# Swap by swap: a nanobody designed against TusB

The target was the sulfurtransferase complex subunit TusB, from an unclassified Neptuniibacter.

Target sequence: MILHLLNKSHNNTQLLNRMLASVKEKDTVLVIEDGVYAALSANASLFSDLPESCKLFALEPDVSARGITDKLSTRFTLATDEQFVELSCKMNKVVSWF

Starting nanobody, numbered sequentially along the chain: QVQLQESGGGLVQPGGSLTLSCAASGYTSSVALYGWFRQAPGKENEGVAAILGDTGHSTYADSVKGRFTISRDNAKDTVYLRMNSLKPEDTAIYYCASLGAVGEDDDGDNYWGQGTQVTVSS

In silico complex, binder last:
Amino acid sequence: MILHLLNKSHNNTQLLNRMLASVKEKDTVLVIEDGVYAALSANASLFSDLPESCKLFALEPDVSARGITDKLSTRFTLATDEQFVELSCKMNKVVSWF
Amino acid sequence: QVQLQESGGGLVQPGGSLTLSCAASGYTSSVALYGWFRQAPGKENEGVAAILGDTGHSTYADSVKGRFTISRDNAKDTVYLRMNSLKPEDTAIYYCASLGAVGEDDDGDNYWGQGTQVTVSS
């Protein structure tokens, strides 16, 4: 089980596509900083090919700071800073897509 | 080969301060994030703080927010945890870790230090 971190917006399409191609069953995606824009409901189709066993999180402070809390896709769950640290500890591997 | 070595632990009174250091060496690729983790007697390992290797974005467990600061000296590959206002509940073995790598899936392993003891006791 791998934790995938994405801090760049979905407008960096080559980076996003490389991450999505690497995501496997039971992996977790956590979008942070400008990456939280990928979690908007308008962008839900970008994640439609991911396995249903994958968990998708957006970091709550970054979502709040950008004023998009009420515009997120239902596929994404908000994660606290504490949950971010916990995920980093519990996953077998972390991959950062910067 | 990757090596992580913690230092700076010790015994301190409640309300006191310590700064932990983690010297990292042997990397051939950029690390995704560095973290401090701790294990108290009889408890599971828990995350304390993490810092992104590229941007320096830091995050903290709720129990240490406002008291602890993670930082990194990129030139020396050293990660620090400055701990202020220490409480007996902070007593634990503290581990430094390097977690993952940027971009690729072939050598982004997690590496852990041996740990340094922090004891907060009156």

All structures and outcomes described here were computed, not measured in the laboratory.

## H57R

Swapping in H57R, in the binder's CDR2, raised computed binding. The starting nanobody had no reliable placement on the target, but R57 lay against target E33 and formed salt bridges with both E33 and D62. A long, positively charged side chain probably suits this acidic pair better than a shorter, mostly neutral histidine. This variant became the incumbent.

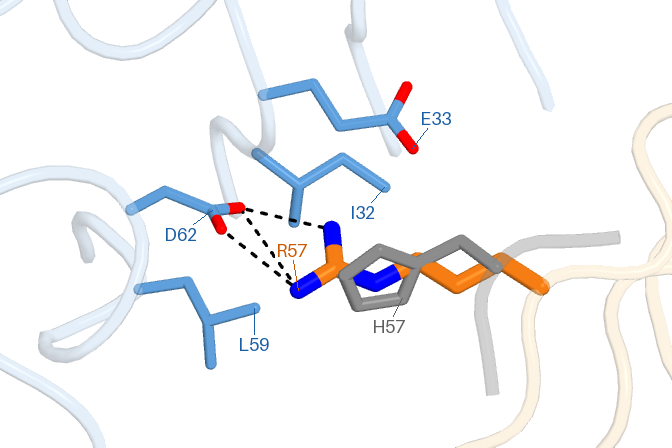
H57R beside target I32, E33, L59 and D62, with the old side chain gray, the new one orange and target residues blue. The close-ups each come from a single predicted structure, whose polar contacts are dashed; the text goes by what most predictions agree on, which may be fewer bonds.

## V31T and E104D

V31T in CDR1 and E104D in CDR3 brought a predicted gain, and both were kept. Binder position 31 had no consistent contact before or after. E104 had only grazed target S22, V95 and W97, whereas the shorter D104 formed a salt bridge with target R18. That may explain the gain, though neither swap was tested alone.

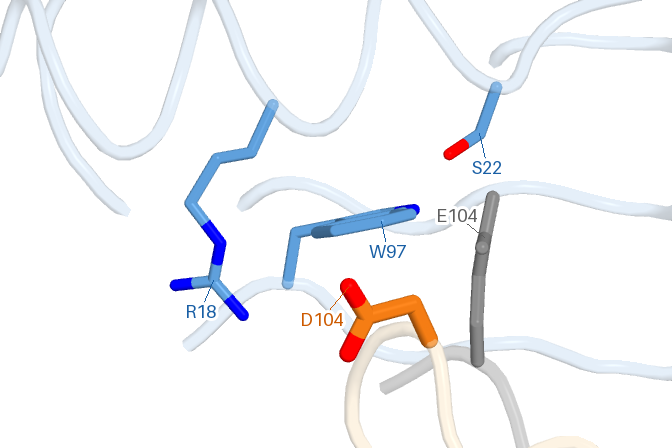
E104D with target R18, S22 and W97.

## L33F and D105S

With L33F in CDR1 and D105S in CDR3, the modelled interface deteriorated sharply. Binder L33 had rested against target S88 and V94, while D105 only brushed target K93. The variant could not be placed reliably and was dropped. Phenylalanine may have been too bulky, but the lost charge at 105 could also have mattered.

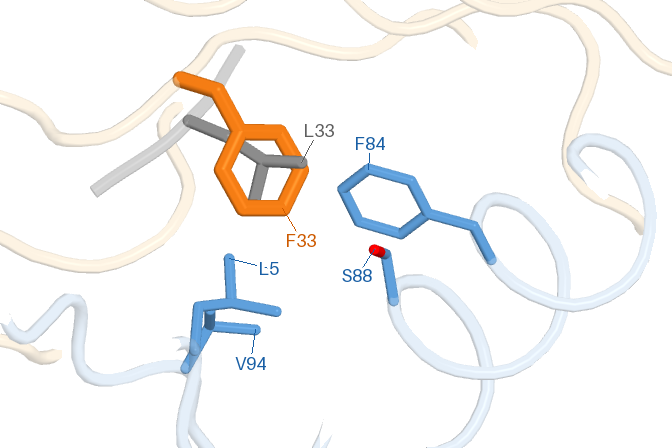
L33F among target L5, F84, S88 and V94.

## N110F

The single CDR3 swap N110F caused a large predicted loss. Binder N110 had hydrogen-bonded to the backbone of target N92, and the variant had no convincing binding mode. Phenylalanine cannot make that bond and needs more room, so a compact polar side chain seems better suited here. N110 stayed.

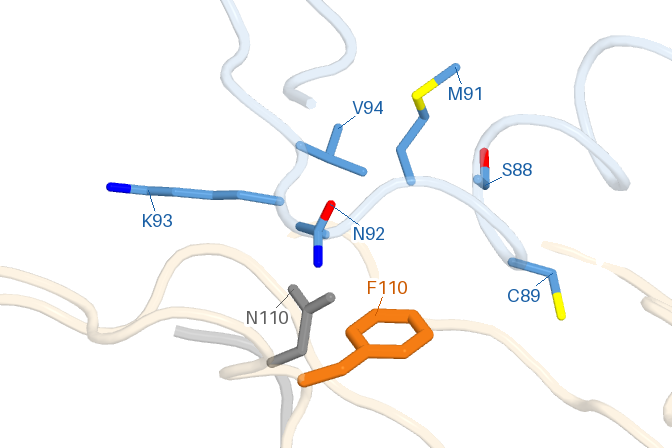
N110F laid onto the incumbent's pose, near target M91, N92, K93 and V94.

## A32D and R57L

Computed binding fell steeply with A32D in CDR1 and R57L, and no dependable pose remained. Binder A32 had touched target V94, a hydrophobic neighbour ill suited to aspartate, and leucine could not replace the salt bridges from R57 to target E33 and D62. Either swap could have been responsible, and neither was kept.

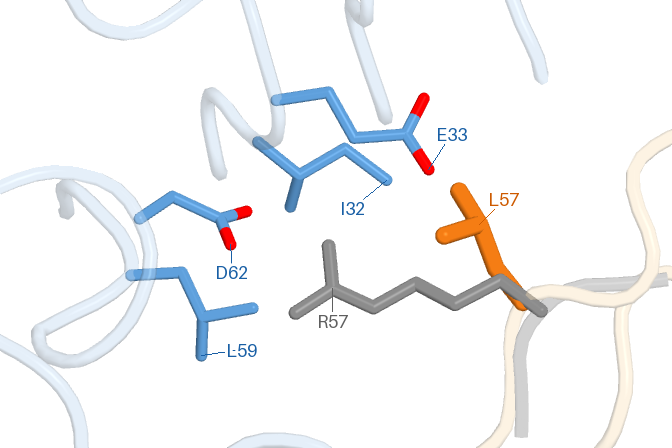
R57L laid onto the incumbent's pose, near target I32, E33, L59 and D62.

## R57M, D105T and D106T

Combining R57M, D105T and D106T gave a large predicted loss, so the incumbent stood. The variant's placement was uncertain. The two binder aspartates had only skimmed target K93, which makes R57M the likelier cause: methionine has much of arginine's reach but none of its charge.

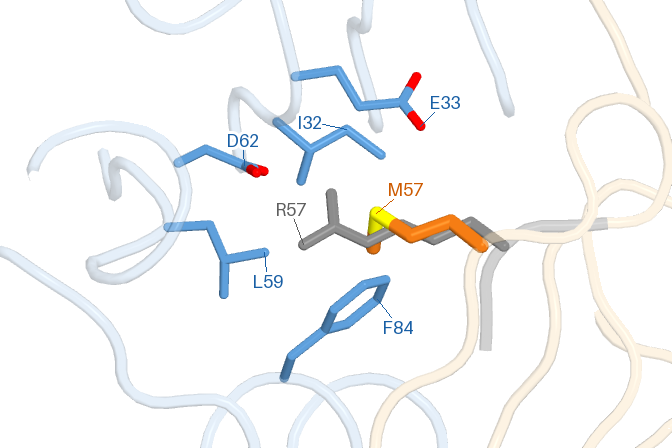
R57M with target I32, E33, L59, D62 and F84.

## A32T, T55N and R57H

The modelled interface deteriorated badly under A32T, T55N and the reversion R57H. In the incumbent, A32 met target V94, T55 in CDR2 leaned on target F98, and R57 bridged the acidic pair. With all three altered, the variant lacked a credible pose, like the starting design that also carried H57. It was discarded.

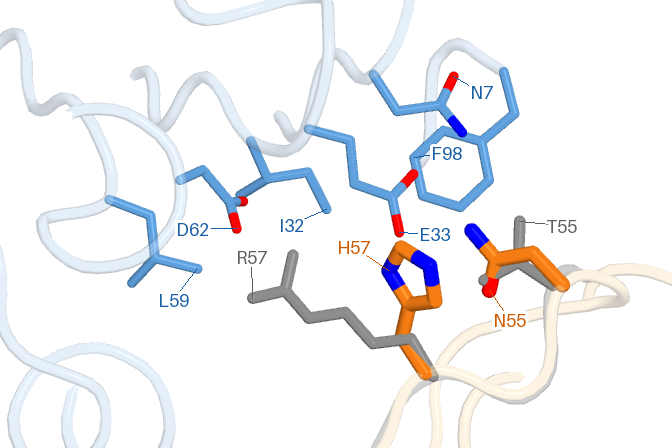
R57H and T55N laid onto the incumbent's pose, near target N7, E33, D62 and F98.

## R57E and T59L

Computed binding went down with the CDR2 swaps R57E and T59L, which were not kept. Binder E57 put a negative charge near target E33 and D62, presumably turning attraction into repulsion. L59 still touched target D81 and F84 but lost V85, while binder L52 gained contact with F84. The contacts do not explain why this loss was milder than those of the preceding variants that removed R57.

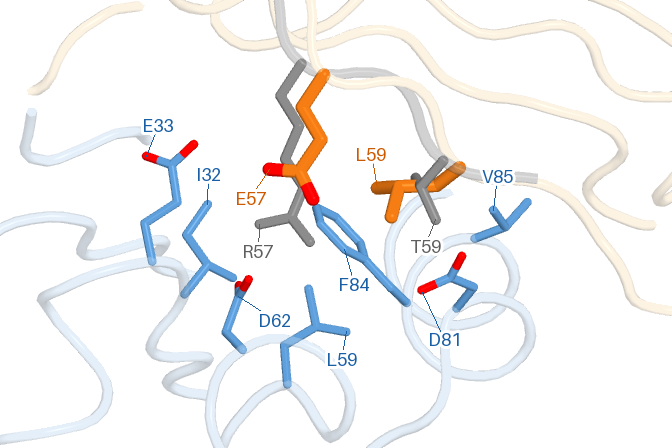
R57E and T59L with target E33, D62, D81, F84 and V85.

## S58A and T59Q

The modelled interface improved with S58A and T59Q, making this variant the incumbent. Binder position 58 made no lasting contact either way, and Q59 lay against target D81, F84 and V85 just as threonine had. Binder L33 gained contact with target F84, which suggests a subtle resettling that cannot be assigned to either swap.

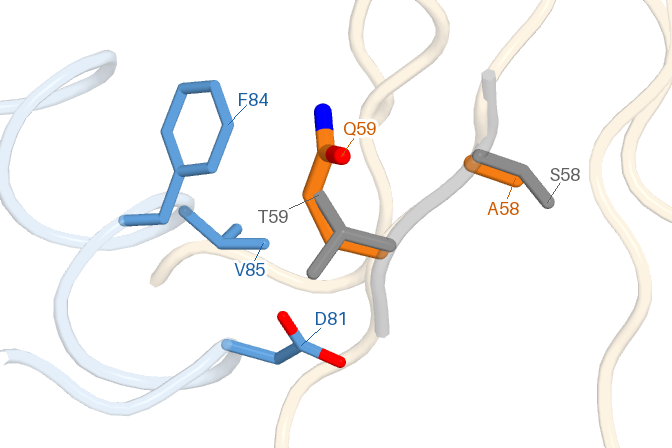
T59Q and S58A with target D81, F84 and V85.

## D54E, A101S and D106P

D54E in CDR2, with A101S and D106P in CDR3, produced a predicted gain, and all three were carried forward. Binder E54 kept the contact with target F98, S101 kept the backbone hydrogen bonds to target V94 and S96, and position 106 still had no steady partner. Binder D104 even lost its salt bridge to target R18. The contacts leave the gain unexplained, although proline might have stiffened the loop.

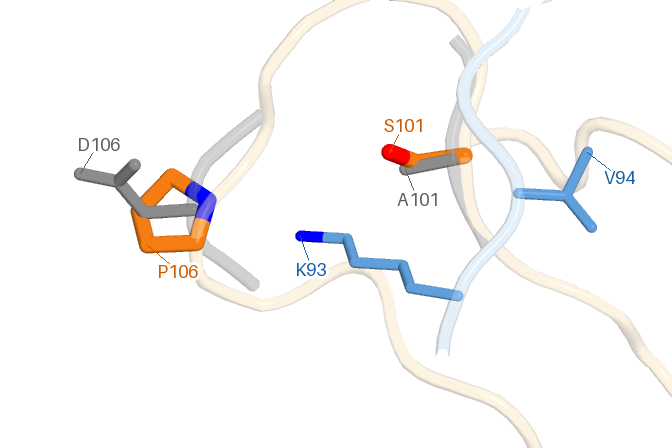
A101S and D106P with target K93 and V94.

## P106Q

On its own, P106Q lowered computed binding. Binder Q106 gained a backbone hydrogen bond to target K93, and salt bridges appeared from binder K65 and D104 to target D81 and R18, respectively. However, binder L99 lost contact with target V94, and D105 lost its backbone bond to K93. New contacts did not guarantee a better result. Proline, which stayed, may help by shaping the loop.

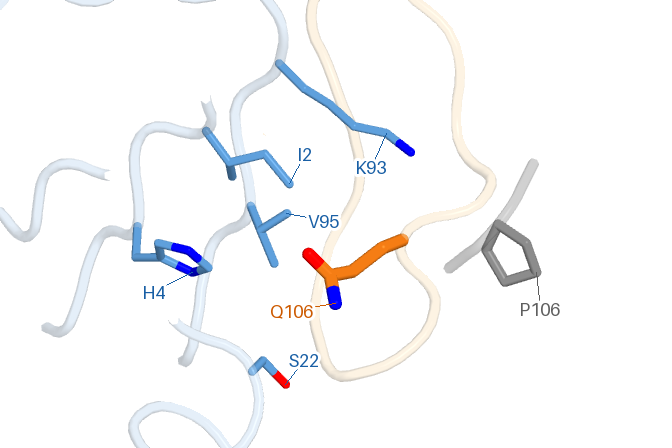
P106Q with target I2, H4, S22, K93 and V95.

## T55M and S101W

A large predicted loss followed T55M and S101W, and both were rejected. Binder M55 left target F98 and barely reached E33. W101 lay against F98 but gave up the backbone pairing with target V94 and S96, and binder A32, E54 and L99 also lost contacts. Despite new polar links from binder G100 and D109, the larger side chains probably disturbed a close fit.

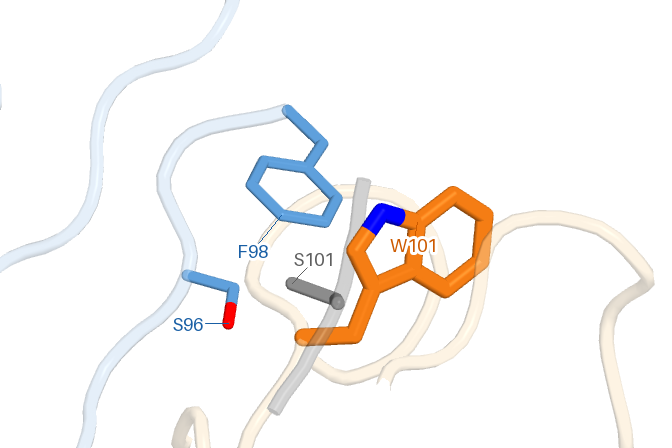
S101W near target S96 and F98, with the old binder laid onto the new pose.

## L99S and N110G

The CDR3 swaps L99S and N110G sent computed binding far down and were dropped. Binder L99 had touched target S88 and V94; serine kept V94 and hydrogen-bonded to target S96. G110 lost the bond to the backbone of target N92. The nanobody shifted, making some new contacts but separating A32 from target V94, and E54 and T55 from target F98. Either original residue may have helped hold its position.

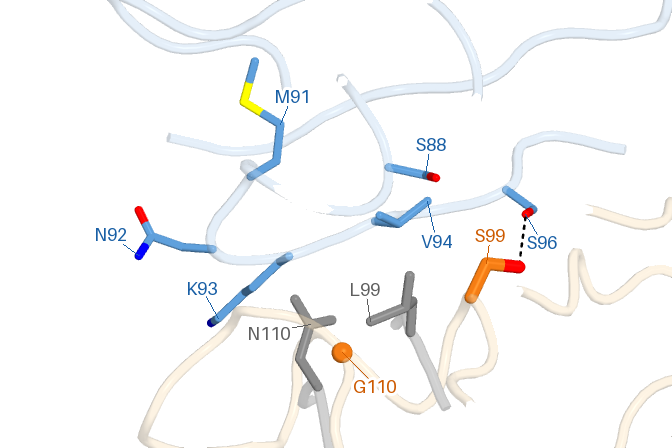
L99S and N110G with target S88, N92, V94 and S96.

## L52V, E54D and G103Y

Together, L52V, E54D and G103Y gave a predicted loss. Binder V52 and D54 still met target F98, and Y103 kept the backbone bond to target S96 while adding contacts with L15, R18 and W97. Yet binder R57 lost its bridge to target E33, L99 lost target V94, and D104 lost target W97. Those losses may have outweighed the additions, and the incumbent remained.

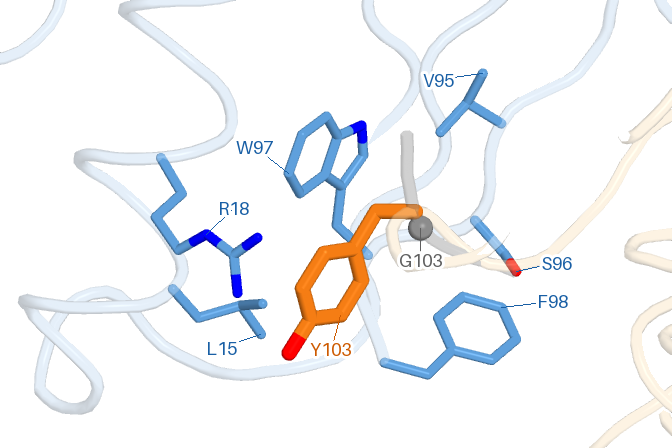
G103Y with target L15, R18, S96 and W97.

## L99D, V102F and D105W

The modelled interface deteriorated greatly with L99D, V102F and D105W, so none was retained. Binder D99 touched target V94 and bonded to S96, F102 found no steady partner, and W105 lost the backbone bond to target K93. As in the variant containing L99S, the pose moved, and binder A32, E54 and T55 lost their packing. The parallel suggests that position 99 prefers a hydrophobic residue, though it was never changed alone.

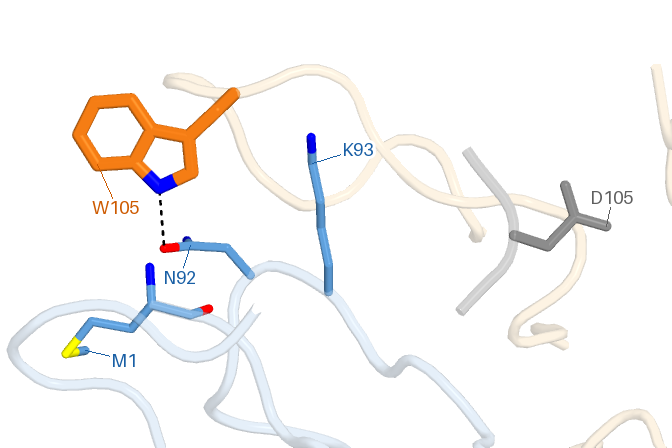
D105W near target M1, N92 and K93, with the old binder laid onto the new pose.

## L33V, T55M and G103M

Computed binding dropped sharply with L33V, T55M and G103M. In the incumbent, L33 contacted target F84, T55 contacted target F98, and G103 paired with the backbone of target S96. The variant was set aside, and with no trustworthy pose, the damage could not be traced to any one swap.

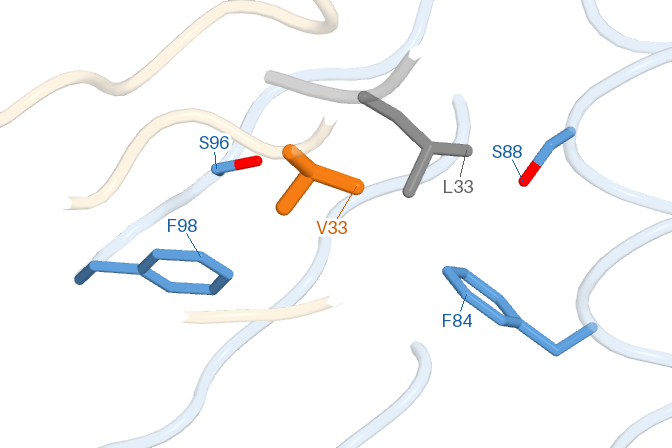
L33V with target F84, S88, S96 and F98.

## R57I

R57I alone caused a large predicted loss. Isoleucine touched target E33 but could not form the salt bridges to E33 and D62, and binder E54 lost contact with target F98. This isolated swap supports the inference that the acidic pair calls for arginine's charge and reach. R57 was retained.

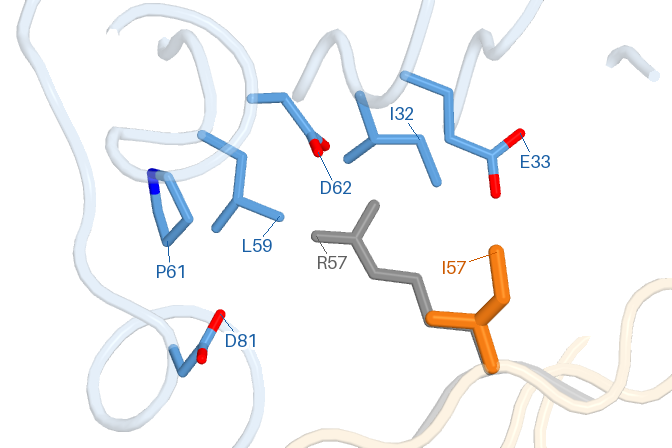
R57I with target I32, E33, L59, P61, D62 and D81.

## The final design and what TusB wants

The best design carried V31T, D54E, H57R, S58A, T59Q, A101S, E104D and D106P. It had a confidently modelled interface and far better computed binding than the start.

Final sequence: QVQLQESGGGLVQPGGSLTLSCAASGYTSSTALYGWFRQAPGKENEGVAAILGETGRAQYADSVKGRFTISRDNAKDTVYLRMNSLKPEDTAIYYCASLGSVGDDPDGDNYWGQGTQVTVSS

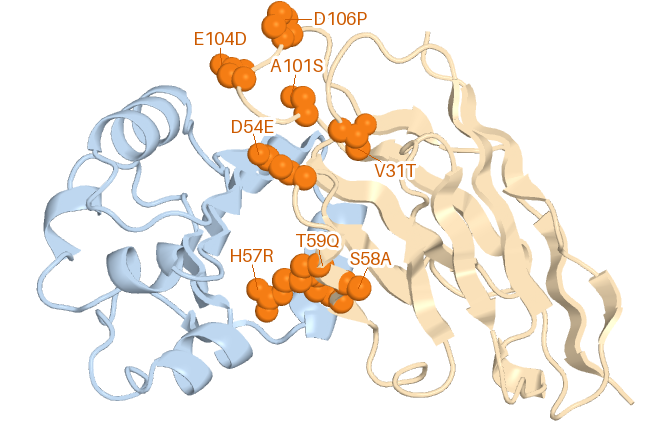
The final complex, with the target pale blue, the binder pale orange and side chains that differ from the start as orange spheres.

The predictions most clearly favor arginine at binder position 57, facing target E33 and D62. Every variant that replaced it did worse.

They also favor a CDR3 that engages the target's strand through backbone hydrogen bonds: binder S101 and G103 with the V94–S96 stretch, and D105 and G108 with K93. Compact polar residues complete this, with binder N110 bonding to the backbone of target N92 and D104 to target S22. Proline is preferred to glutamine at 106, perhaps for loop shape.

For packing, the models favor small or medium side chains: binder A32 and L99 on target V94, L33 and Q59 on target F84, and L52, E54 and T55 around target F98. They argue against phenylalanine at binder position 110. More tentatively, since these swaps came in combinations, they disfavor added bulk at 32, 33, 55 and 103, tryptophan at 101, and polar residues at 99.